# Minibinder mutants against an N-acetyltransferase domain-containing protein

Target, an N-acetyltransferase domain-containing protein: MIRPATLDDIPVMVEMGRKFADRSGVEVGFCPDSVASLLAGLIENGICLVGENCMAGAVLFDHPFNRSHKAAQELFWWSEGRNGLRLLDALETAVREAGAHSLTMITLEAVNPETTGKLYARKGFRVLEHSYMKVF

Starting minibinder: NVLDEVMKEAFEKAKRGEVDVRPYLVKSGDDYFVVLIIRDKKTKKAKVRAFSLADAEENERIERKLREEYGVEPKIVESN

Here is the predicted structure of the unmutated complex.
Amino acid sequence: MIRPATLDDIPVMVEMGRKFADRSGVEVGFCPDSVASLLAGLIENGICLVGENCMAGAVLFDHPFNRSHKAAQELFWWSEGRNGLRLLDALETAVREAGAHSLTMITLEAVNPETTGKLYARKGFRVLEHSYMKVF
Amino acid sequence: NVLDEVMKEAFEKAKRGEVDVRPYLVKSGDDYFVVLIIRDKKTKKAKVRAFSLADAEENERIERKLREEYGVEPKIVESN
């Protein structure tokens, strides 16, 4: 069952976060204390969902171009089972119930970006931007 | 080490009745972590600290330390 996380879910979410970091291709390292702090913040002030072998999280903020637009930005969408679509639906529902006017999802180059992009398109998302990272 | 210092401080506060400390030992494949949920009894605010453990031996050391030195049973979280 997919539900809002509590602090007692953070240990299992750190476990999943380790796996997410390994597969994400985002080469910034993995600090469990930083991840635990992020999760605690999302539980308190954002969207943080957990289910059987799955989790999703998003930050909420006033859009910098128009502060009357409440935006949500996904930070992670992780599933080890067959509940990825239900997790996405739950995330959309949670951000809409929080009063957000939009949700931005990210495809990661290392994680089937073409397949994921087609799934997002079927769910009504459109391509917004491409992000490029340079590590110094 | 920083983990030992964090644990010492947290459990000294727990002994004084100032916080509740709930420790978890987490195993993800070959990786081990300890997660401490530290709740202030008066403010009801909680903070969460987490640390990587070098290997299975360090995980066992921390488990023994929690049980024997601090008298708490950690909850175990393992990969499916």

All structures and binding outcomes here were computed, and none was measured.

Mutant 1. K27P+I37K+R49L was predicted to bind far more loosely than the baseline, the starting design. Binder Lys37 formed a salt bridge with target Asp8 but gave up the isoleucine's packing against target Leu7. Leu49, having no charge, could not keep the arginine's bridge to target Asp33. Pro27 lost only a marginal contact, but proline lacks a backbone NH and may have disturbed the binder's first strand.

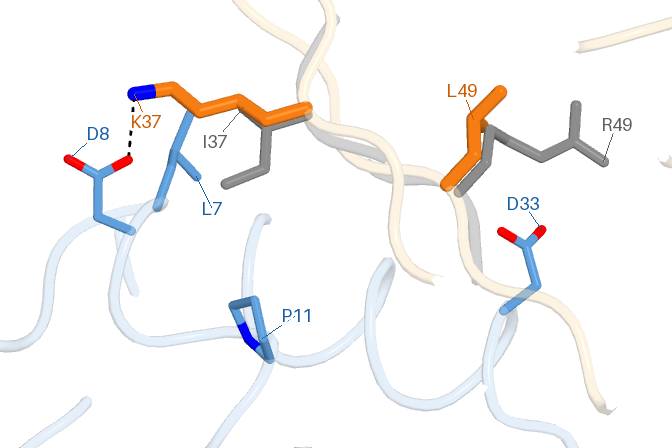
I37K and R49L near target Leu7, Asp8, Pro11 and Asp33, with old side chains in gray, new ones in orange and target residues in blue. The close-ups each come from a single predicted structure, whose polar contacts are dashed; a bond that most other predictions lack is treated as absent in the text.

Mutant 2. R22Y+V26H+R49K yielded a binder predicted to grip the target much less firmly than the baseline. The binder's salt bridges from position 22 to target Asp8 and from position 49 to target Asp33 both disappeared. Lys49 was still positive, which suggested that arginine's reach or forked tip mattered there. New polar links, including one from binder His26 to target Glu15, apparently did not compensate.

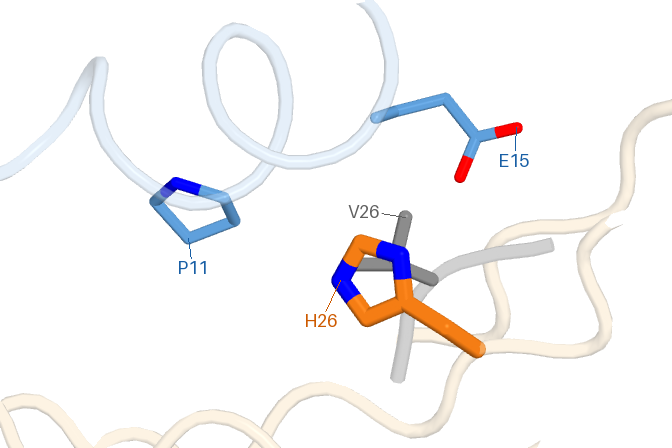
V26H beside target Pro11 and Glu15.

Mutant 3. For F33L+V48Y+A50E, the modelled association was disfavored relative to the baseline. The binder shifted, and its Tyr48 spread across target Ile10, Pro11, Val14, Pro32, Asp33 and Ala36. Leu33, however, left the patch of target Val14, Arg18, Phe30 and Pro32 that the phenylalanine had covered. Binder Glu50 paired with target Arg18 but sat near the like-charged Glu15 and lost the alanine's backbone hydrogen bonds to target Asp33.

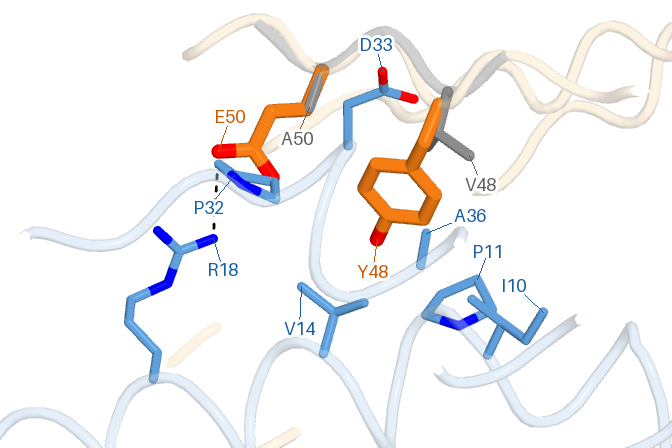
V48Y and A50E, with the old binder laid onto the new pose, near target Ile10, Val14, Arg18, Pro32 and Asp33.

Mutant 4. After A46Q+V77M+S79N, predicted affinity was about the same, and the baseline was retained. Binder Gln46 settled against target Leu7, while Met77 only grazed target Pro11 and Val12, where the valine had rested. Asn79 kept the serine's hydrogen bond to target Glu15 but not the one to Lys19. These positions may have been tolerant, or gains and losses may have cancelled.

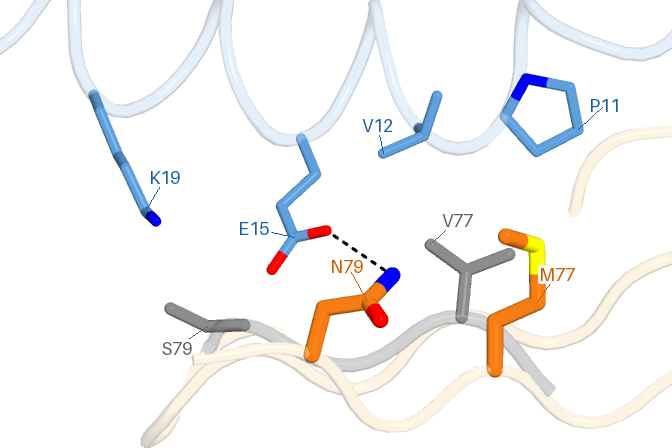
S79N and V77M beside target Pro11, Val12, Glu15 and Lys19.

Mutant 5. Predicted affinity after V48W+R49H+V77I was greatly reduced. Binder Trp48 left target Ile10 and lay over Ala36, Ser37 and Ala40. His49 made no salt bridge to target Asp33, and binder Ala50 lost its backbone hydrogen bonds to the same residue. The bulky indole may have pushed this third strand out of place. Binder Ile77 kept the valine's contacts and added target Glu15.

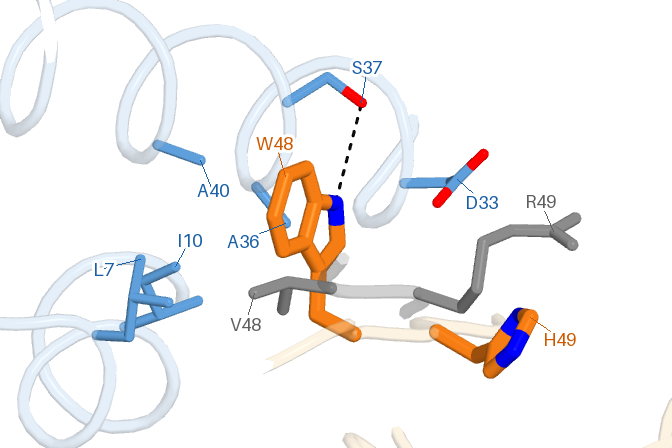
V48W and R49H near target Ile10, Asp33, Ala36, Ser37 and Ala40.

Mutant 6. R22N+Y24L+S28T gave a far looser predicted binder than the baseline. Target Asp8 lost both the salt bridge from binder Arg22 and the hydrogen bond from Tyr24, although Leu24 still lay against target Pro11. Binder Thr28 continued to hydrogen-bond to target Glu15, but no longer to its backbone. Binder Phe33 also came away from target Arg18 and Phe30, so the disturbance extended beyond the mutated strand.

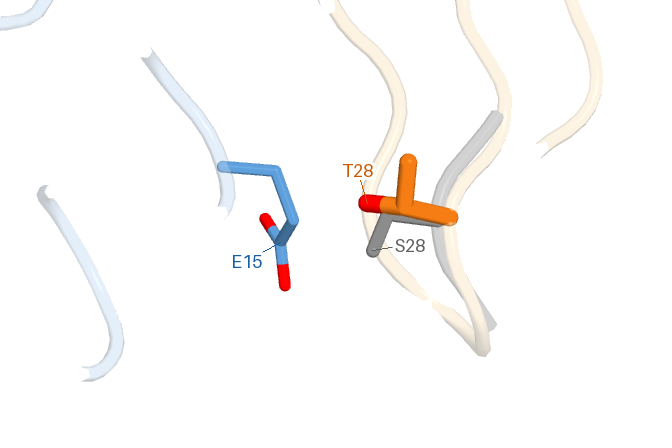
S28T beside target Glu15, with the old binder laid onto the new pose.

Mutant 7. R22L+A46E+S79E yielded a binder expected to hold the target less firmly than the baseline. Binder Leu22 could not maintain the salt bridge to target Asp8, while Glu46 gained packing against target Leu7. Glu79 bridged to target Lys19 but placed a negative charge beside Glu15. The neutral serine had hydrogen-bonded to both, probably a better way to meet a pair of opposite charges.

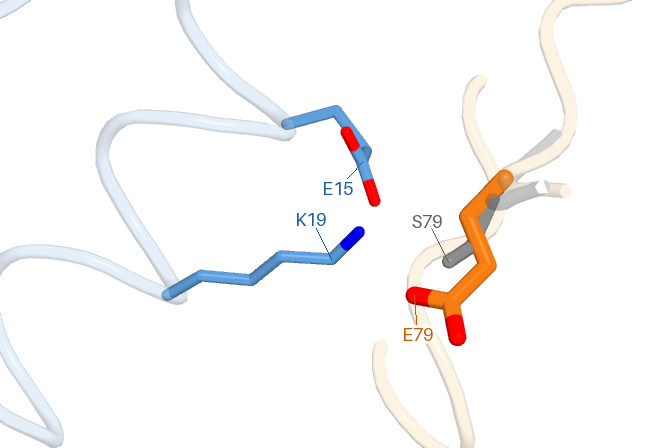
S79E beside target Glu15 and Lys19.

Mutant 8. With D31E+A50V+S79V, predicted association was strongly disfavored relative to the baseline. No reliable binding geometry emerged, so only the old contacts offered clues. Binder Ala50 had lain against target Pro32 with its backbone bonded to Asp33, where a branched valine might not fit. Val79 could not repeat the serine's side-chain hydrogen bonds, and Glu31 lengthened the binder's acidic partner for target Arg18.

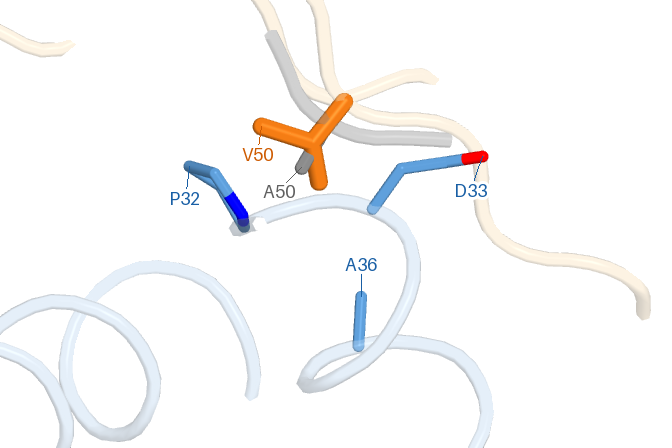
A50V near target Pro32, Asp33 and Ala36.

Mutant 9. After Y24W+D31Y+A50G, predicted affinity was higher, and this mutant became the baseline. Binder Trp24 stayed against target Pro11 without the tyrosine's hydrogen bond to Asp8. Tyr31 lay along target Arg18, giving up a salt bridge but also removing a negative charge from near target Asp22. Gly50 shed the contact with target Pro32 and kept the backbone bonds to Asp33. Larger aromatic surfaces, less repulsion and an uncrowded backbone were all plausible contributors, though none was tested alone.

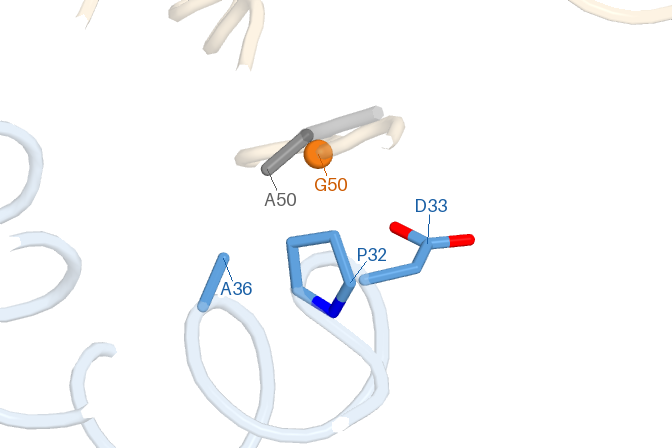
A50G near target Pro32, Asp33 and Ala36.

Mutant 10. Computed affinity after R22E+R49Y+G50S fell sharply, and the complex could not be modelled with confidence. Both mutated binder arginines had formed salt bridges, to target Asp8 and Asp33 respectively. In the old arrangement, Glu22 would have faced a like charge and Tyr49 would have offered no charge at all. Ser50 also restored a side chain where the two backbones had met.

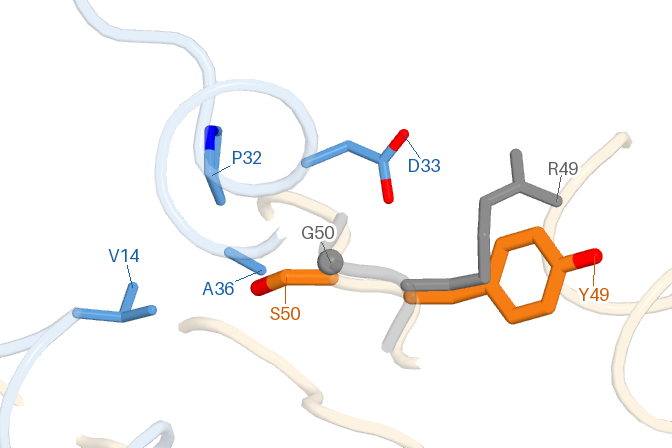
G50S and R49Y near target Val14, Pro32, Asp33 and Ala36.

Mutant 11. D4E+K44G+K47V was predicted to bind about as tightly as the baseline and was not carried forward. Position 4 lay in the binder's first helix, and positions 44 and 47 in its third strand. None engaged the target consistently before or after mutation. Removing these two lysines together had little apparent cost, which suggested that the placement of positive charge mattered more than its total.

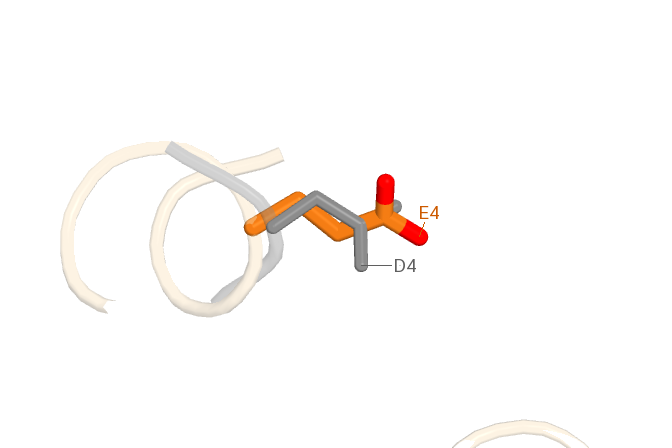
D4E, with no target residue close enough to be drawn.

Mutant 12. W24R+S28N+A46M yielded a much weaker predicted grip than the baseline, with no dependable placement of the binder. Arg24 put a flexible, charged group where the binder's indole had covered the nonpolar ring of target Pro11. Asn28 may have been too large for the serine's spot against target Glu15 and Arg18. Met46 replaced an alanine that had only brushed target Leu7.

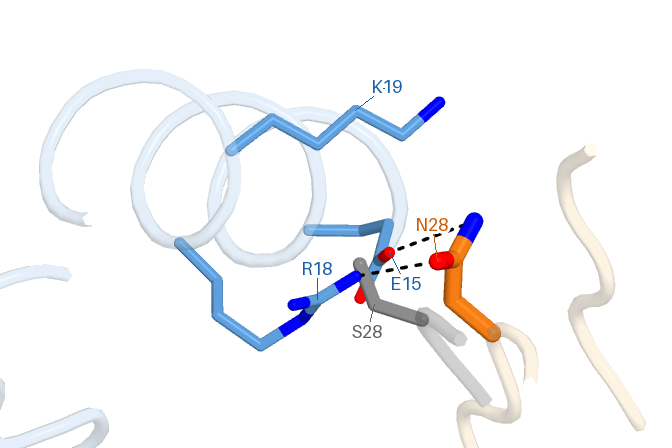
S28N near target Glu15, Arg18 and Lys19.

Mutant 13. For V48S+R49M+F51Y, the computed association was heavily disfavored relative to the baseline. Binder Ser48 still touched target Ile10 and Ala36, though with less nonpolar surface than valine. Tyr51 remained as peripheral to target Pro32 as the phenylalanine had been. The clearest change was at binder Met49, which was long but uncharged and lost both the packing and the salt bridge with target Asp33.

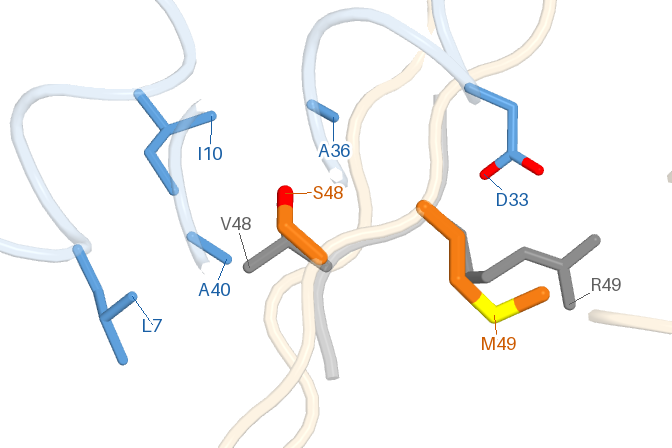
V48S and R49M near target Leu7, Ile10, Asp33, Ala36 and Ala40.

Mutant 14. After R22K+V34A+E63G, modelled affinity was higher, and the mutant took over as the baseline. Binder Lys22 preserved the salt bridge to target Asp8, so either basic side chain could make that link. Positions 34, in the binder's second strand, and 63, in its second helix, had no lasting target contact before or after. Binder Phe33 picked up packing against target Val14, but the contacts did not reveal which mutation was responsible for the gain.

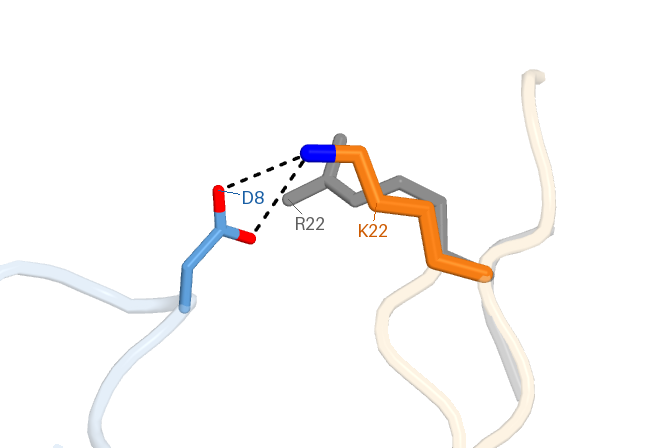
R22K beside target Asp8.

Mutant 15. Expected affinity after S28A+Y31S+F51L was greatly reduced. Without a hydroxyl, binder Ala28 lost the hydrogen bonds that the serine made to target Glu15 and Arg18 in this baseline. Ser31 hydrogen-bonded to target Arg18 but offered it no aromatic face, and Leu51 stayed marginal. Binder Phe33 and Ile37 also slipped off target Val14 and Pro11, respectively, suggesting a broader loosening.

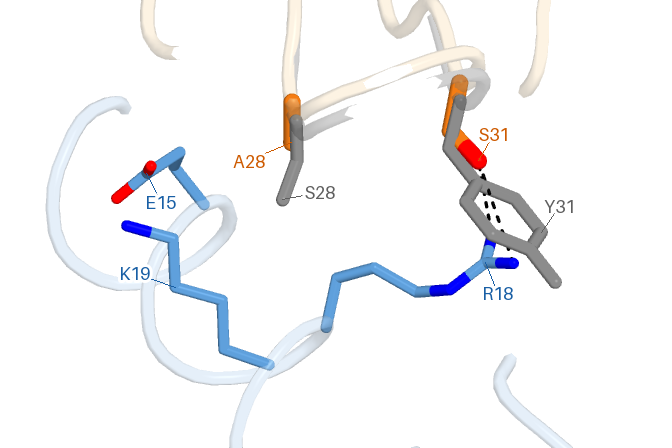
S28A and Y31S near target Glu15, Arg18 and Lys19.

Mutant 16. Y31N+F33N+S52K was modelled as a far looser binder than the baseline. Binder Asn31 still met target Arg18, and Lys52 stayed at the fringe near target Pro32. Asn33 kept only glancing contacts, probably being too small and polar for the patch of target Val14, Arg18, Phe30 and Pro32. On the binder's fourth strand, Val77 lost packing and Ser79 lost its hydrogen bond to target Glu15.

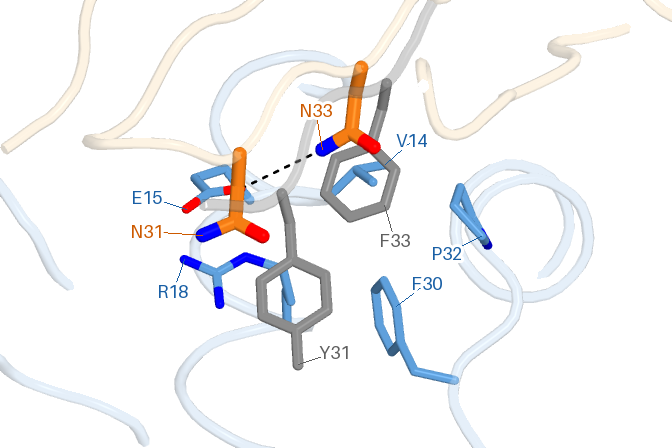
F33N and Y31N near target Val14, Glu15, Arg18, Phe30 and Pro32.

Mutant 17. S28T+F33L+R49M yielded a binder predicted to grip much less firmly than the baseline, and no trustworthy complex was obtained. The mutations altered the binder's partners for target Glu15, the Val14 patch and Asp33 all at once. Each had appeared in an earlier mutant with lower predicted affinity, but never alone. Leucine at binder position 33 had already failed to cover its patch in mutant 3, hinting that being nonpolar was not enough there.

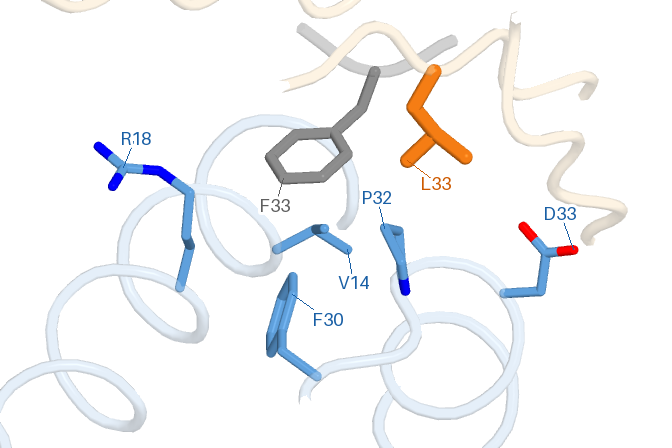
F33L near target Val14, Arg18, Phe30, Pro32 and Asp33.

Mutant 18. For K22L+F33E+S52V, predicted association was strongly disfavored relative to the baseline. Binder Leu22 lost the link to target Asp8. Glu33 kept only target Val14 from the phenylalanine's patch and formed no salt bridge with Arg18. Binder Val52 gained packing against target Pro32, and Lys45 bridged to target Glu44, but these additions apparently did not replace the lost anchors.

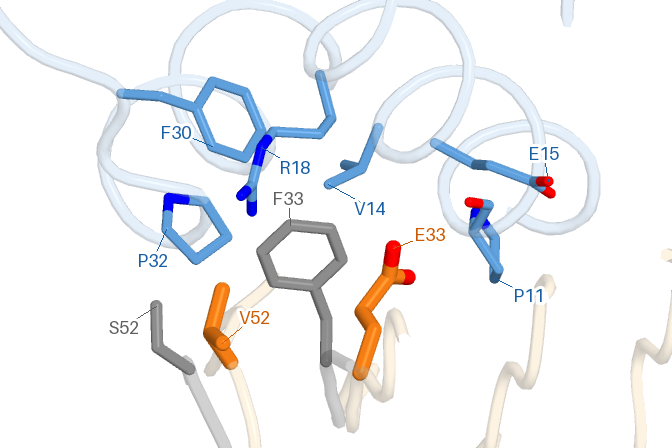
F33E and S52V near target Val14, Arg18, Phe30 and Pro32.

The best design was mutant 14, which carried R22K+Y24W+D31Y+V34A+A50G+E63G relative to the start. It was predicted to bind far better than the starting design, with a confidently modelled interface.

Final minibinder: NVLDEVMKEAFEKAKRGEVDVKPWLVKSGDYYFAVLIIRDKKTKKAKVRGFSLADAEENERIGRKLREEYGVEPKIVESN

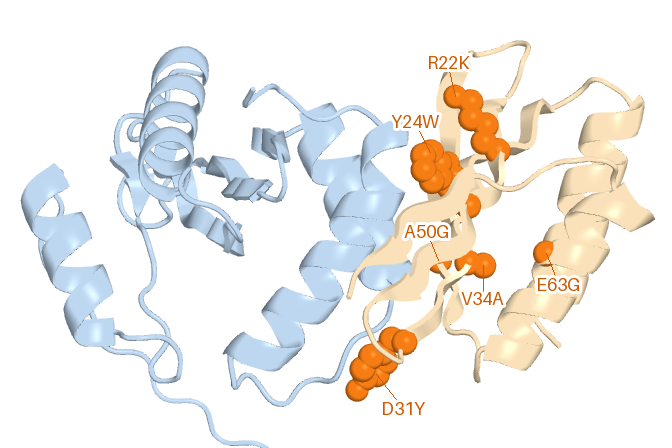
The final complex, with the target in pale blue, the binder in pale orange and side chains that differ from the start as orange spheres.

The predictions favored a binder sheet laid across the target's helices and held by salt bridges to two aspartates. Target Asp8 paired with lysine or arginine at binder position 22. Target Asp33 paired with binder Arg49, which even lysine did not replace, and with the backbone at position 50, where glycine or alanine fitted.

Between these anchors, the models favored phenylalanine at binder position 33 against target Val14, Arg18, Phe30 and Pro32. Binder Trp24, Val26, Val35, Ile37 and Val77 surrounded target Pro11, and the compact Val48 met target Ile10 and Ala36. The target's charged Glu15, Arg18 and Lys19 were served by neutral binder residues, with Ser28 and Ser79 supplying hydrogen bonds and Tyr31 an aromatic face.

The changes to avoid, on these predictions, were removing either salt bridge, replacing binder Phe33, Ser28 or Val48, enlarging position 50 beyond alanine, and placing acidic side chains near target Asp8 or Glu15. Because every mutant combined several mutations, these preferences were inferred from recurring patterns rather than isolated effects.